The target is a DUF86 domain-containing protein from Burkholderiales, possibly just one domain of it: MKIIVTRDSVTAGDDVAAPHRRAFEFTDGTSLLDALAAISRSNYLANISGGRATWSAVSGVPLAVIAQEWDCPQNLLQGTEESIDIRNAIIHIHFNYHVQINPDAVFEVLRGLRLKAY

The starting binder is a nanobody, numbered sequentially along its chain: QVQLQESGGGLVQAGGSLRLSCAASGSTDNIYLMGWYRQAPGKLRELVAAILVTGSTNYADSVKGRFTISRDNAKNTVYLQMNSLKAEDTAVYYCNAQLLYGFRLRHYWGQGTQVTVSS

In silico complex, binder last:
Amino acid sequence: MKIIVTRDSVTAGDDVAAPHRRAFEFTDGTSLLDALAAISRSNYLANISGGRATWSAVSGVPLAVIAQEWDCPQNLLQGTEESIDIRNAIIHIHFNYHVQINPDAVFEVLRGLRLKAY
Amino acid sequence: QVQLQESGGGLVQAGGSLRLSCAASGSTDNIYLMGWYRQAPGKLRELVAAILVTGSTNYADSVKGRFTISRDNAKNTVYLQMNSLKAEDTAVYYCNAQLLYGFRLRHYWGQGTQVTVSS
Repeated sequence: MKIIVTRDSVTAGDDVAAPHRRAFEFTDGTSLLDALAAISRSNYLANISGGRATWSAVSGVPLAVIAQEWDCPQNLLQGTEESIDIRNAIIHIHFNYHVQINPDAVFEVLRGLRLKAY
Repeated sequence: QVQLQESGGGLVQAGGSLRLSCAASGSTDNIYLMGWYRQAPGKLRELVAAILVTGSTNYADSVKGRFTISRDNAKNTVYLQMNSLKAEDTAVYYCNAQLLYGFRLRHYWGQGTQVTVSS
């Protein structure tokens, strides 16, 4: 399973490497949530002082919320796997930087907007 | 395609109050969040306060209990009430609007307004 990722920048200094394009490869049959957890643990997502960076993973639809203070991503993908951005057998994921916004609040907003769209 | 118009900055004595306003215009249907960031000389831009489309609010620890963010949805305007101002609150304050397009965030920024807290 091949995944190409991009992310938002967290500072002006970080922005010189935008859009932070990177490729990850996982064993076939790896769940998308497990892949996101591994990407989060790989230091791909920038950490901030205070330990409270909030991210959301998107691939056509919201996939998960990831918080610097959380052990695991919180899953938003609920039966919308057919709407995931796959091109040439490659999954494309972008990570939105929500700064220090409360990750539970981010999750509830994205869940609500996703339900309205589907 | 969102424009932000800020107002309300200025000079104030320590312990005083200011109220900032930011009006959003243009393509505002996709607003996910509006809020305020600040940057003091030689420091990084930091979140001050934000209000999400759901009404949920988020504050930096340094301003909790002193600052209040509110929104007038009919006017697409957010307000920052700043009470008990301290010298360390001196900064350029930027309005921020974050919009979702296909669940990707886009940020729009105001020009900034100076807040100066004198001792």

The site spans a target strand carrying His94 and Asn96 through Val99, the loop that follows, and a helical face running from Ala105 to Arg114, with Val58 and Pro62 alongside. The binder's CDR3 lies against the strand, CDR2 meets the loop and helix, and CDR1 touches strand, loop and helix. All structures and outcomes here are computed, and none has been checked at the bench.

## Mutant 1: Q98R

With Q98R in CDR3, the nanobody is predicted to bind better. Binder Gln98 has no stable contact, whereas the longer arginine hydrogen-bonds to the backbone of target Tyr97. That reach probably explains the gain, though nearby contacts also rearrange. This becomes the running best.

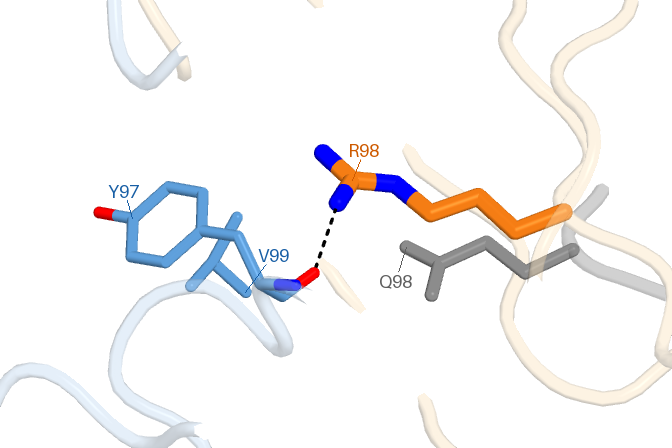
Q98R beside target Tyr97 and Val99, with the old side chain gray, the new one orange and target residues blue. Only one of the repeated predictions is pictured each time, with dashes for its possible hydrogen bonds; the text goes by what most predictions agree on, which may be fewer bonds.

## Mutant 2: S56D

S56D, in CDR2, is predicted to bind better and is carried forward. Serine only grazes the target, while aspartate packs on target Ala105, and binder Asn58 gains a hydrogen bond to the backbone of target Gln100. A closer seat on the loop may outweigh CDR2's reduced packing on target Val109.

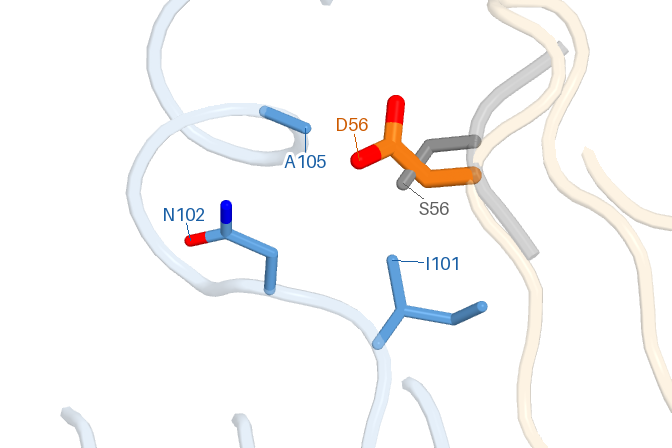
S56D with target Ile101, Asn102 and Ala105.

## Mutant 3: A50G

A50G gives a mutant predicted to bind far worse. Binder Ala50 in CDR2 only brushes target Val99 and Ile101, and glycine still brushes Ile101, so the contacts hardly explain the drop. The methyl group may support the nanobody's own structure.

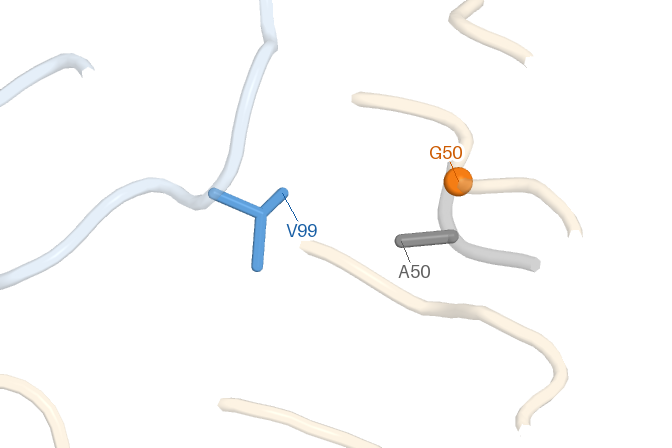
A50G with target Val99.

## Mutant 4: D56M + N58Q + R104Q

Together, D56M + N58Q + R104Q are predicted to make binding far worse, and no reliable pose emerges. In the running best, binder Asp56 rests on target Ala105, Asn58 bonds to the backbone of target Gln100, and Arg104 bonds to target His94. This mutant cannot tell us which substitution matters.

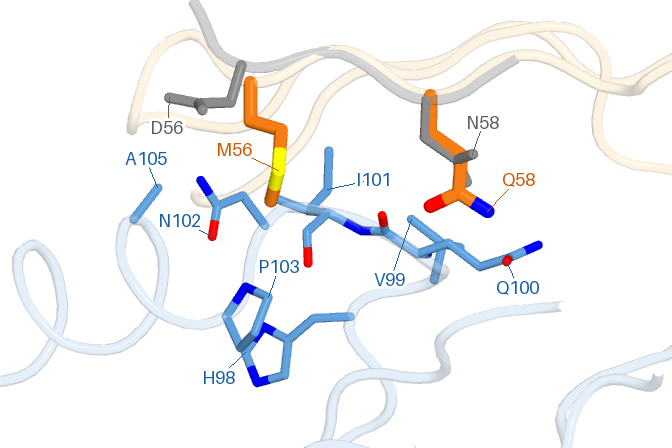
N58Q and D56M laid onto the earlier design's pose, with target His98 through Pro103 and Ala105.

## Mutant 5: F103S

For F103S, the prediction is much worse binding. The binder's CDR3 phenylalanine packs among target Val58, Pro62, Leu113 and Arg114, and its backbone bonds to target Asn96. Serine packs only on target Val61, and the whole pose shifts, suggesting that the ring anchors the nanobody.

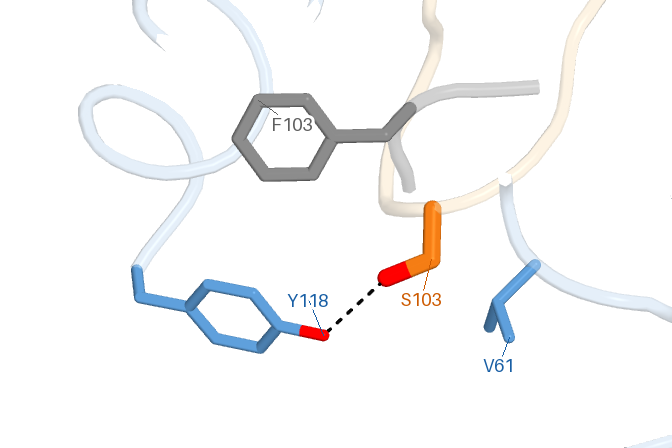
F103S with target Val61 and Tyr118, the old binder laid onto the new pose.

## Mutant 6: D56T

The D56T mutant is predicted to bind worse. Threonine packs on target Ala105 just as aspartate does, so the contacts offer no explanation. Since serine also trails aspartate, a carboxylate may suit this spot better than a hydroxyl.

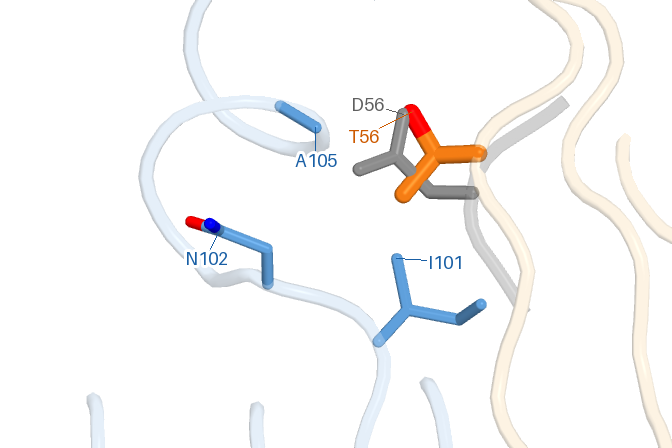
D56T with target Ile101, Asn102 and Ala105.

## Mutant 7: F103G

F103G is predicted to bind far worse. Glycine merely skims the patch the ring filled, and the binder loses hydrogen bonds from Arg104 to target His94 and from the Leu105 backbone to target Asn96. As with serine, removing the nonpolar bulk appears to unsettle contacts beyond the edited position.

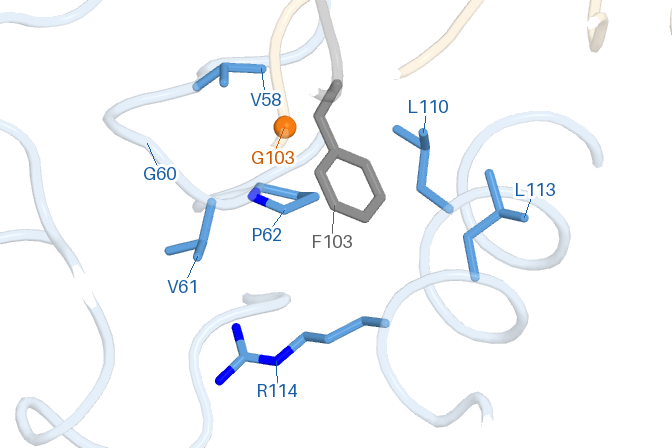
F103G with target Val58, Pro62, Leu113 and Arg114.

## Mutant 8: R104Q

R104Q alone leaves predicted binding about the same, and arginine stays. Glutamine gives up the hydrogen bond to target His94 but still packs against it, so neither that bond nor the charge seems essential. This points to the CDR2 edits in mutant 4, singly or in combination, as the likelier trouble there.

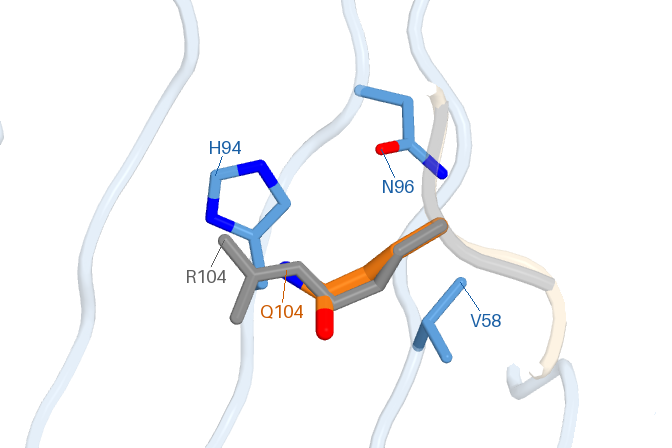
R104Q with target Val58, His94 and Asn96.

## Mutant 9: L100F + G102N + L105T

The CDR3 mutant L100F + G102N + L105T is predicted to bind better and becomes the running best. Where binder Leu100 only grazed target Leu110 and Leu113, phenylalanine packs on both and on target His98. Binder Asn102, like the glycine before it, scarcely meets the target. Binder Thr105 keeps the backbone bond to target Asn96 but sheds leucine's packing, and binder Asp56 gains a hydrogen bond to target Asn102. The new ring is a plausible source of the gain, but the edits are not separated.

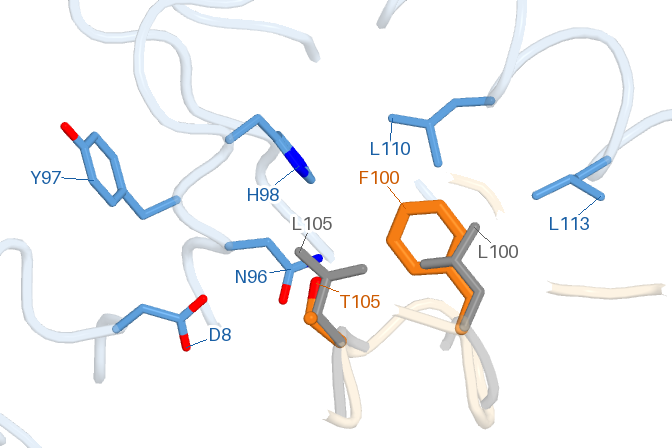
L105T and L100F with target Asn96, His98, Leu110 and Leu113.

## Mutant 10: R104N

Predicted binding is essentially unchanged by R104N, which is not kept. Asparagine leaves target His94, packs on target Val58 and Asn96, and hydrogen-bonds to the latter. Binder Phe103 loses its backbone bond to that same residue, so the exchange may simply even out.

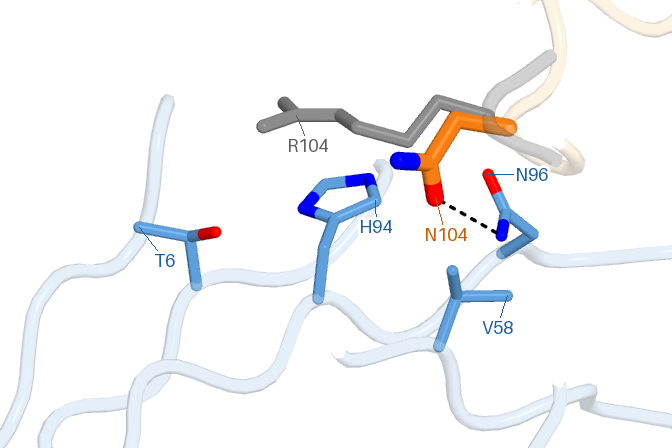
R104N with target Val58, His94 and Asn96.

## Mutant 11: T105V

T105V makes little difference to predicted binding, and threonine remains. Valine has nearly the same shape, preserves the backbone bond to target Asn96 and adds packing there. The threonine hydroxyl therefore looks dispensable.

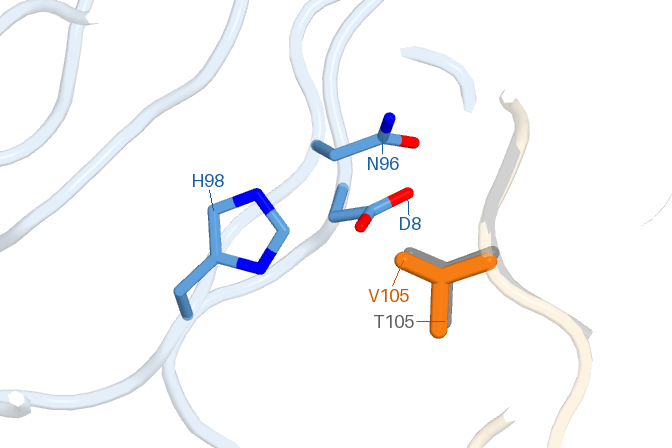
T105V with target Asp8, Asn96 and His98.

## Mutant 12: R104S

With R104S, the binder is predicted to bind far worse. Serine makes no lasting contact in place of arginine's hold on target His94, and binder Phe103 and Thr105 both lose their backbone bonds to target Asn96. Glutamine and asparagine still reach the target, so serine may be too short to steady this part of CDR3.

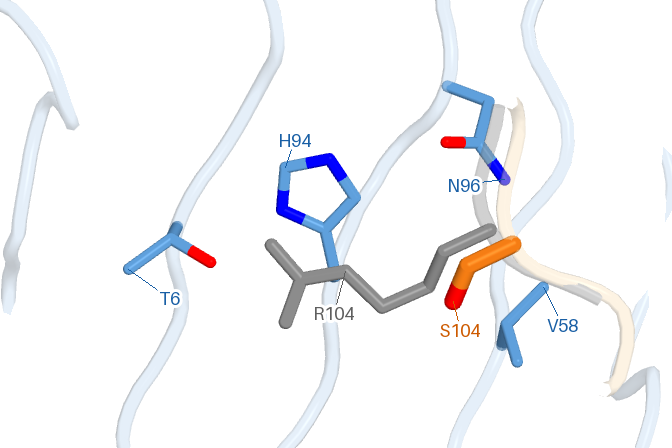
R104S with target Val58, His94 and Asn96.

## Mutant 13: F100V

F100V brings a large loss in predicted binding. Valine reaches target Leu113 but not His98 or Leu110, and binder Phe103 comes off target Val58. A short branched side chain probably cannot bridge strand and helix as the ring does. This supports a role for Phe100 in mutant 9 without proving it, since valine is also smaller than the original leucine.

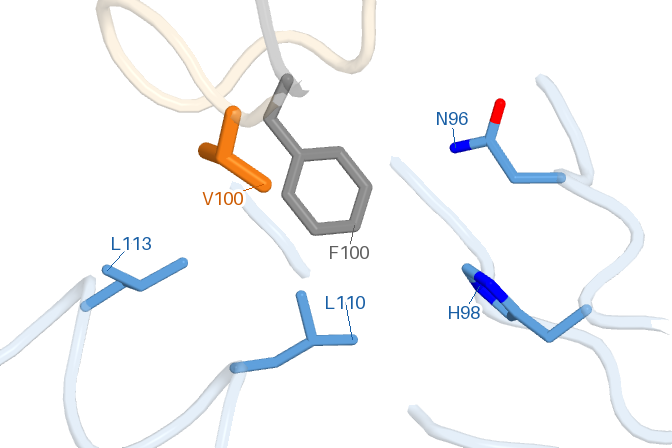
F100V with target His98, Leu110 and Leu113.

## Mutant 14: T105Y

The T105Y mutant is predicted to bind much worse and cannot be placed with confidence. Leucine, threonine and valine all allow this position's backbone to bond to target Asn96. Tyrosine may be too bulky to let the chain come that close.

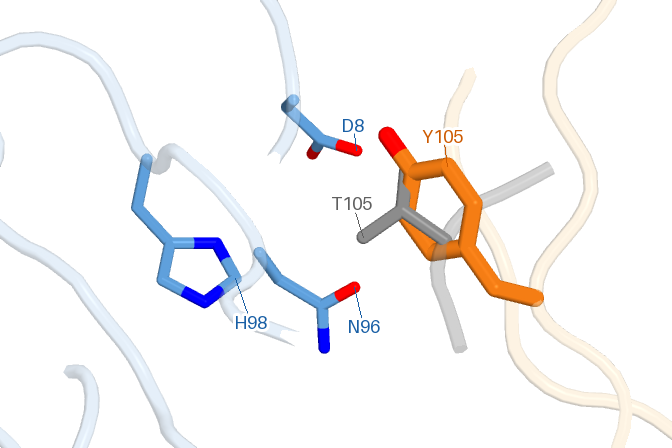
T105Y laid onto the earlier design's pose, with target Asp8, Asn96 and His98.

## Mutant 15: Y32S

In CDR1, Y32S is predicted to make binding worse. Tyrosine both packs on target His98 and hydrogen-bonds to it, while serine only brushes target Val109. A hydroxyl is apparently of little use without the ring that carries it to the histidine.

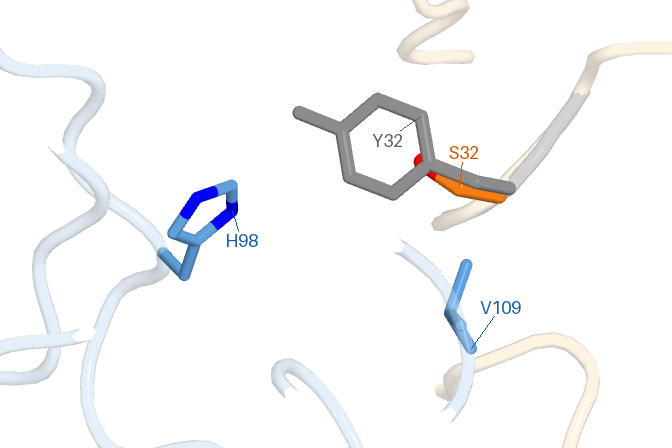
Y32S with target His98 and Val109.

## Mutant 16: A50M + R98T + F103Q

A50M + R98T + F103Q is predicted to bind far worse, with no dependable pose. The edits enlarge binder Ala50 near target Val99, remove the arginine that reaches the backbone of target Tyr97, and put a polar side chain in Phe103's largely nonpolar seat. The last fits the earlier losses at 103, but any of them could contribute.

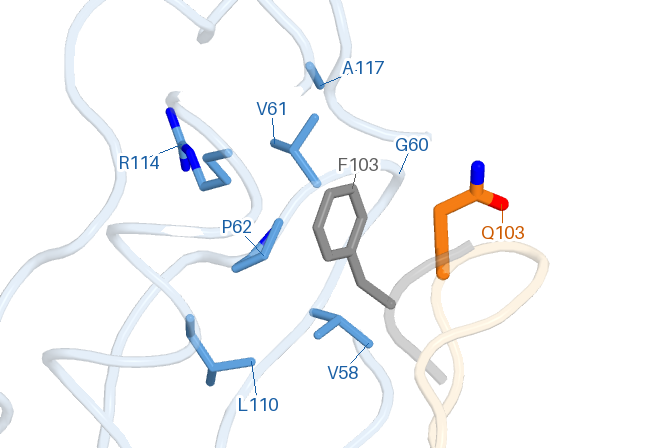
F103Q with target Val58, Pro62, Leu110 and Arg114.

## Mutant 17: R104Y

R104Y is predicted to bind about as well as the running best and is not adopted. Tyrosine loses arginine's hydrogen bond to target His94 but packs on His94, Val58 and Gly60, and bonds to the Gly60 backbone. Quite different side chains seem to serve here, provided they reach the target.

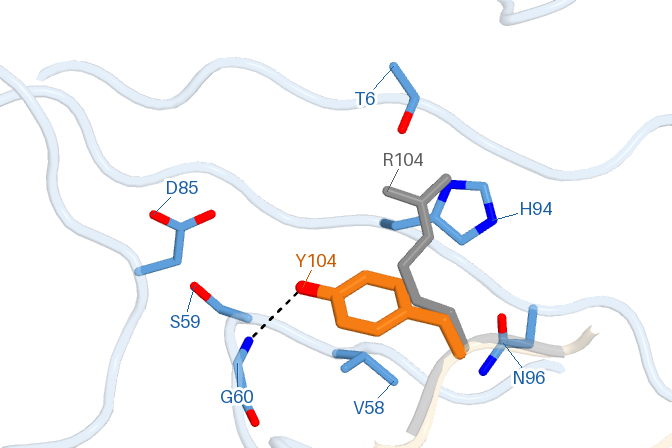
R104Y with target Val58, Gly60 and His94.

## Mutant 18: V53I + T54L + D56L

For V53I + T54L + D56L, predicted binding is far worse and the pose is uncertain. Binder Val53 and Thr54 only skim the target helix around Val109, while Asp56 bonds to target Asn102 and packs on Ala105. Added bulk may crowd the helix, or the lost carboxylate may matter; the two cannot be distinguished here.

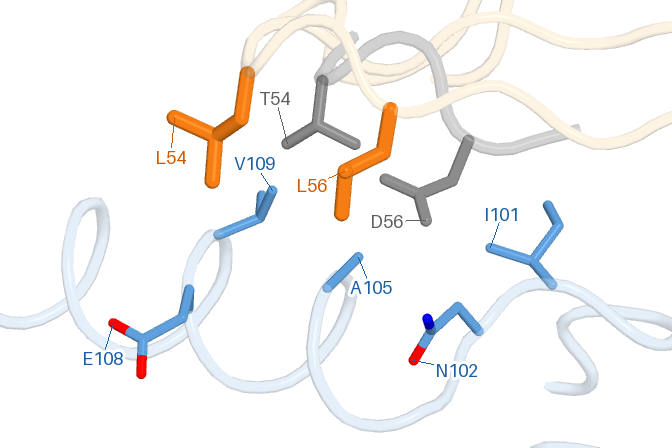
D56L and T54L with target Asn102, Ala105, Glu108 and Val109.

## What the target wants

The best design overall is mutant 9, which carries S56D + Q98R + L100F + G102N + L105T. It has a confidently modelled interface and is predicted to bind far better than the starting nanobody.

Its sequence is: QVQLQESGGGLVQAGGSLRLSCAASGSTDNIYLMGWYRQAPGKLRELVAAILVTGDTNYADSVKGRFTISRDNAKNTVYLQMNSLKAEDTAVYYCNARLFYNFRTRHYWGQGTQVTVSS

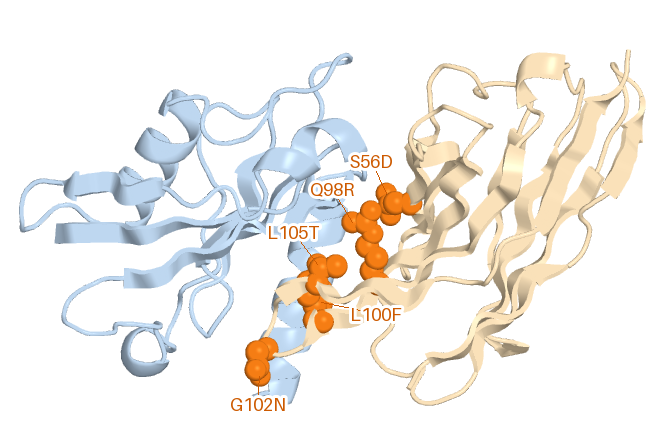
The final complex, with the target pale blue, the binder pale orange and side chains that differ from the start as orange spheres.

The predictions favor aromatic rings at the heart of the binder's interface: Phe103 among target Val58, Pro62, Leu113 and Arg114, Phe100 across target His98, Leu110 and Leu113, and Tyr32 against target His98. Around them, they favor Arg98 reaching the backbone of target Tyr97, and Asp56 beside target Asn102 and Ala105. Binder Asn58 holds the backbone of target Gln100, though it is never edited alone.

Binder position 104 accepts arginine, glutamine, asparagine or tyrosine, all of which reach the target. Position 105 suits a modest side chain such as threonine or valine that lets its backbone bond to target Asn96. The predictions argue against shrinking any of the three rings, and against glycine at 50, threonine at 56, serine at 104 and tyrosine at 105. Adding bulk at several CDR2 positions together also looks unfavorable, though the responsible edits remain unresolved.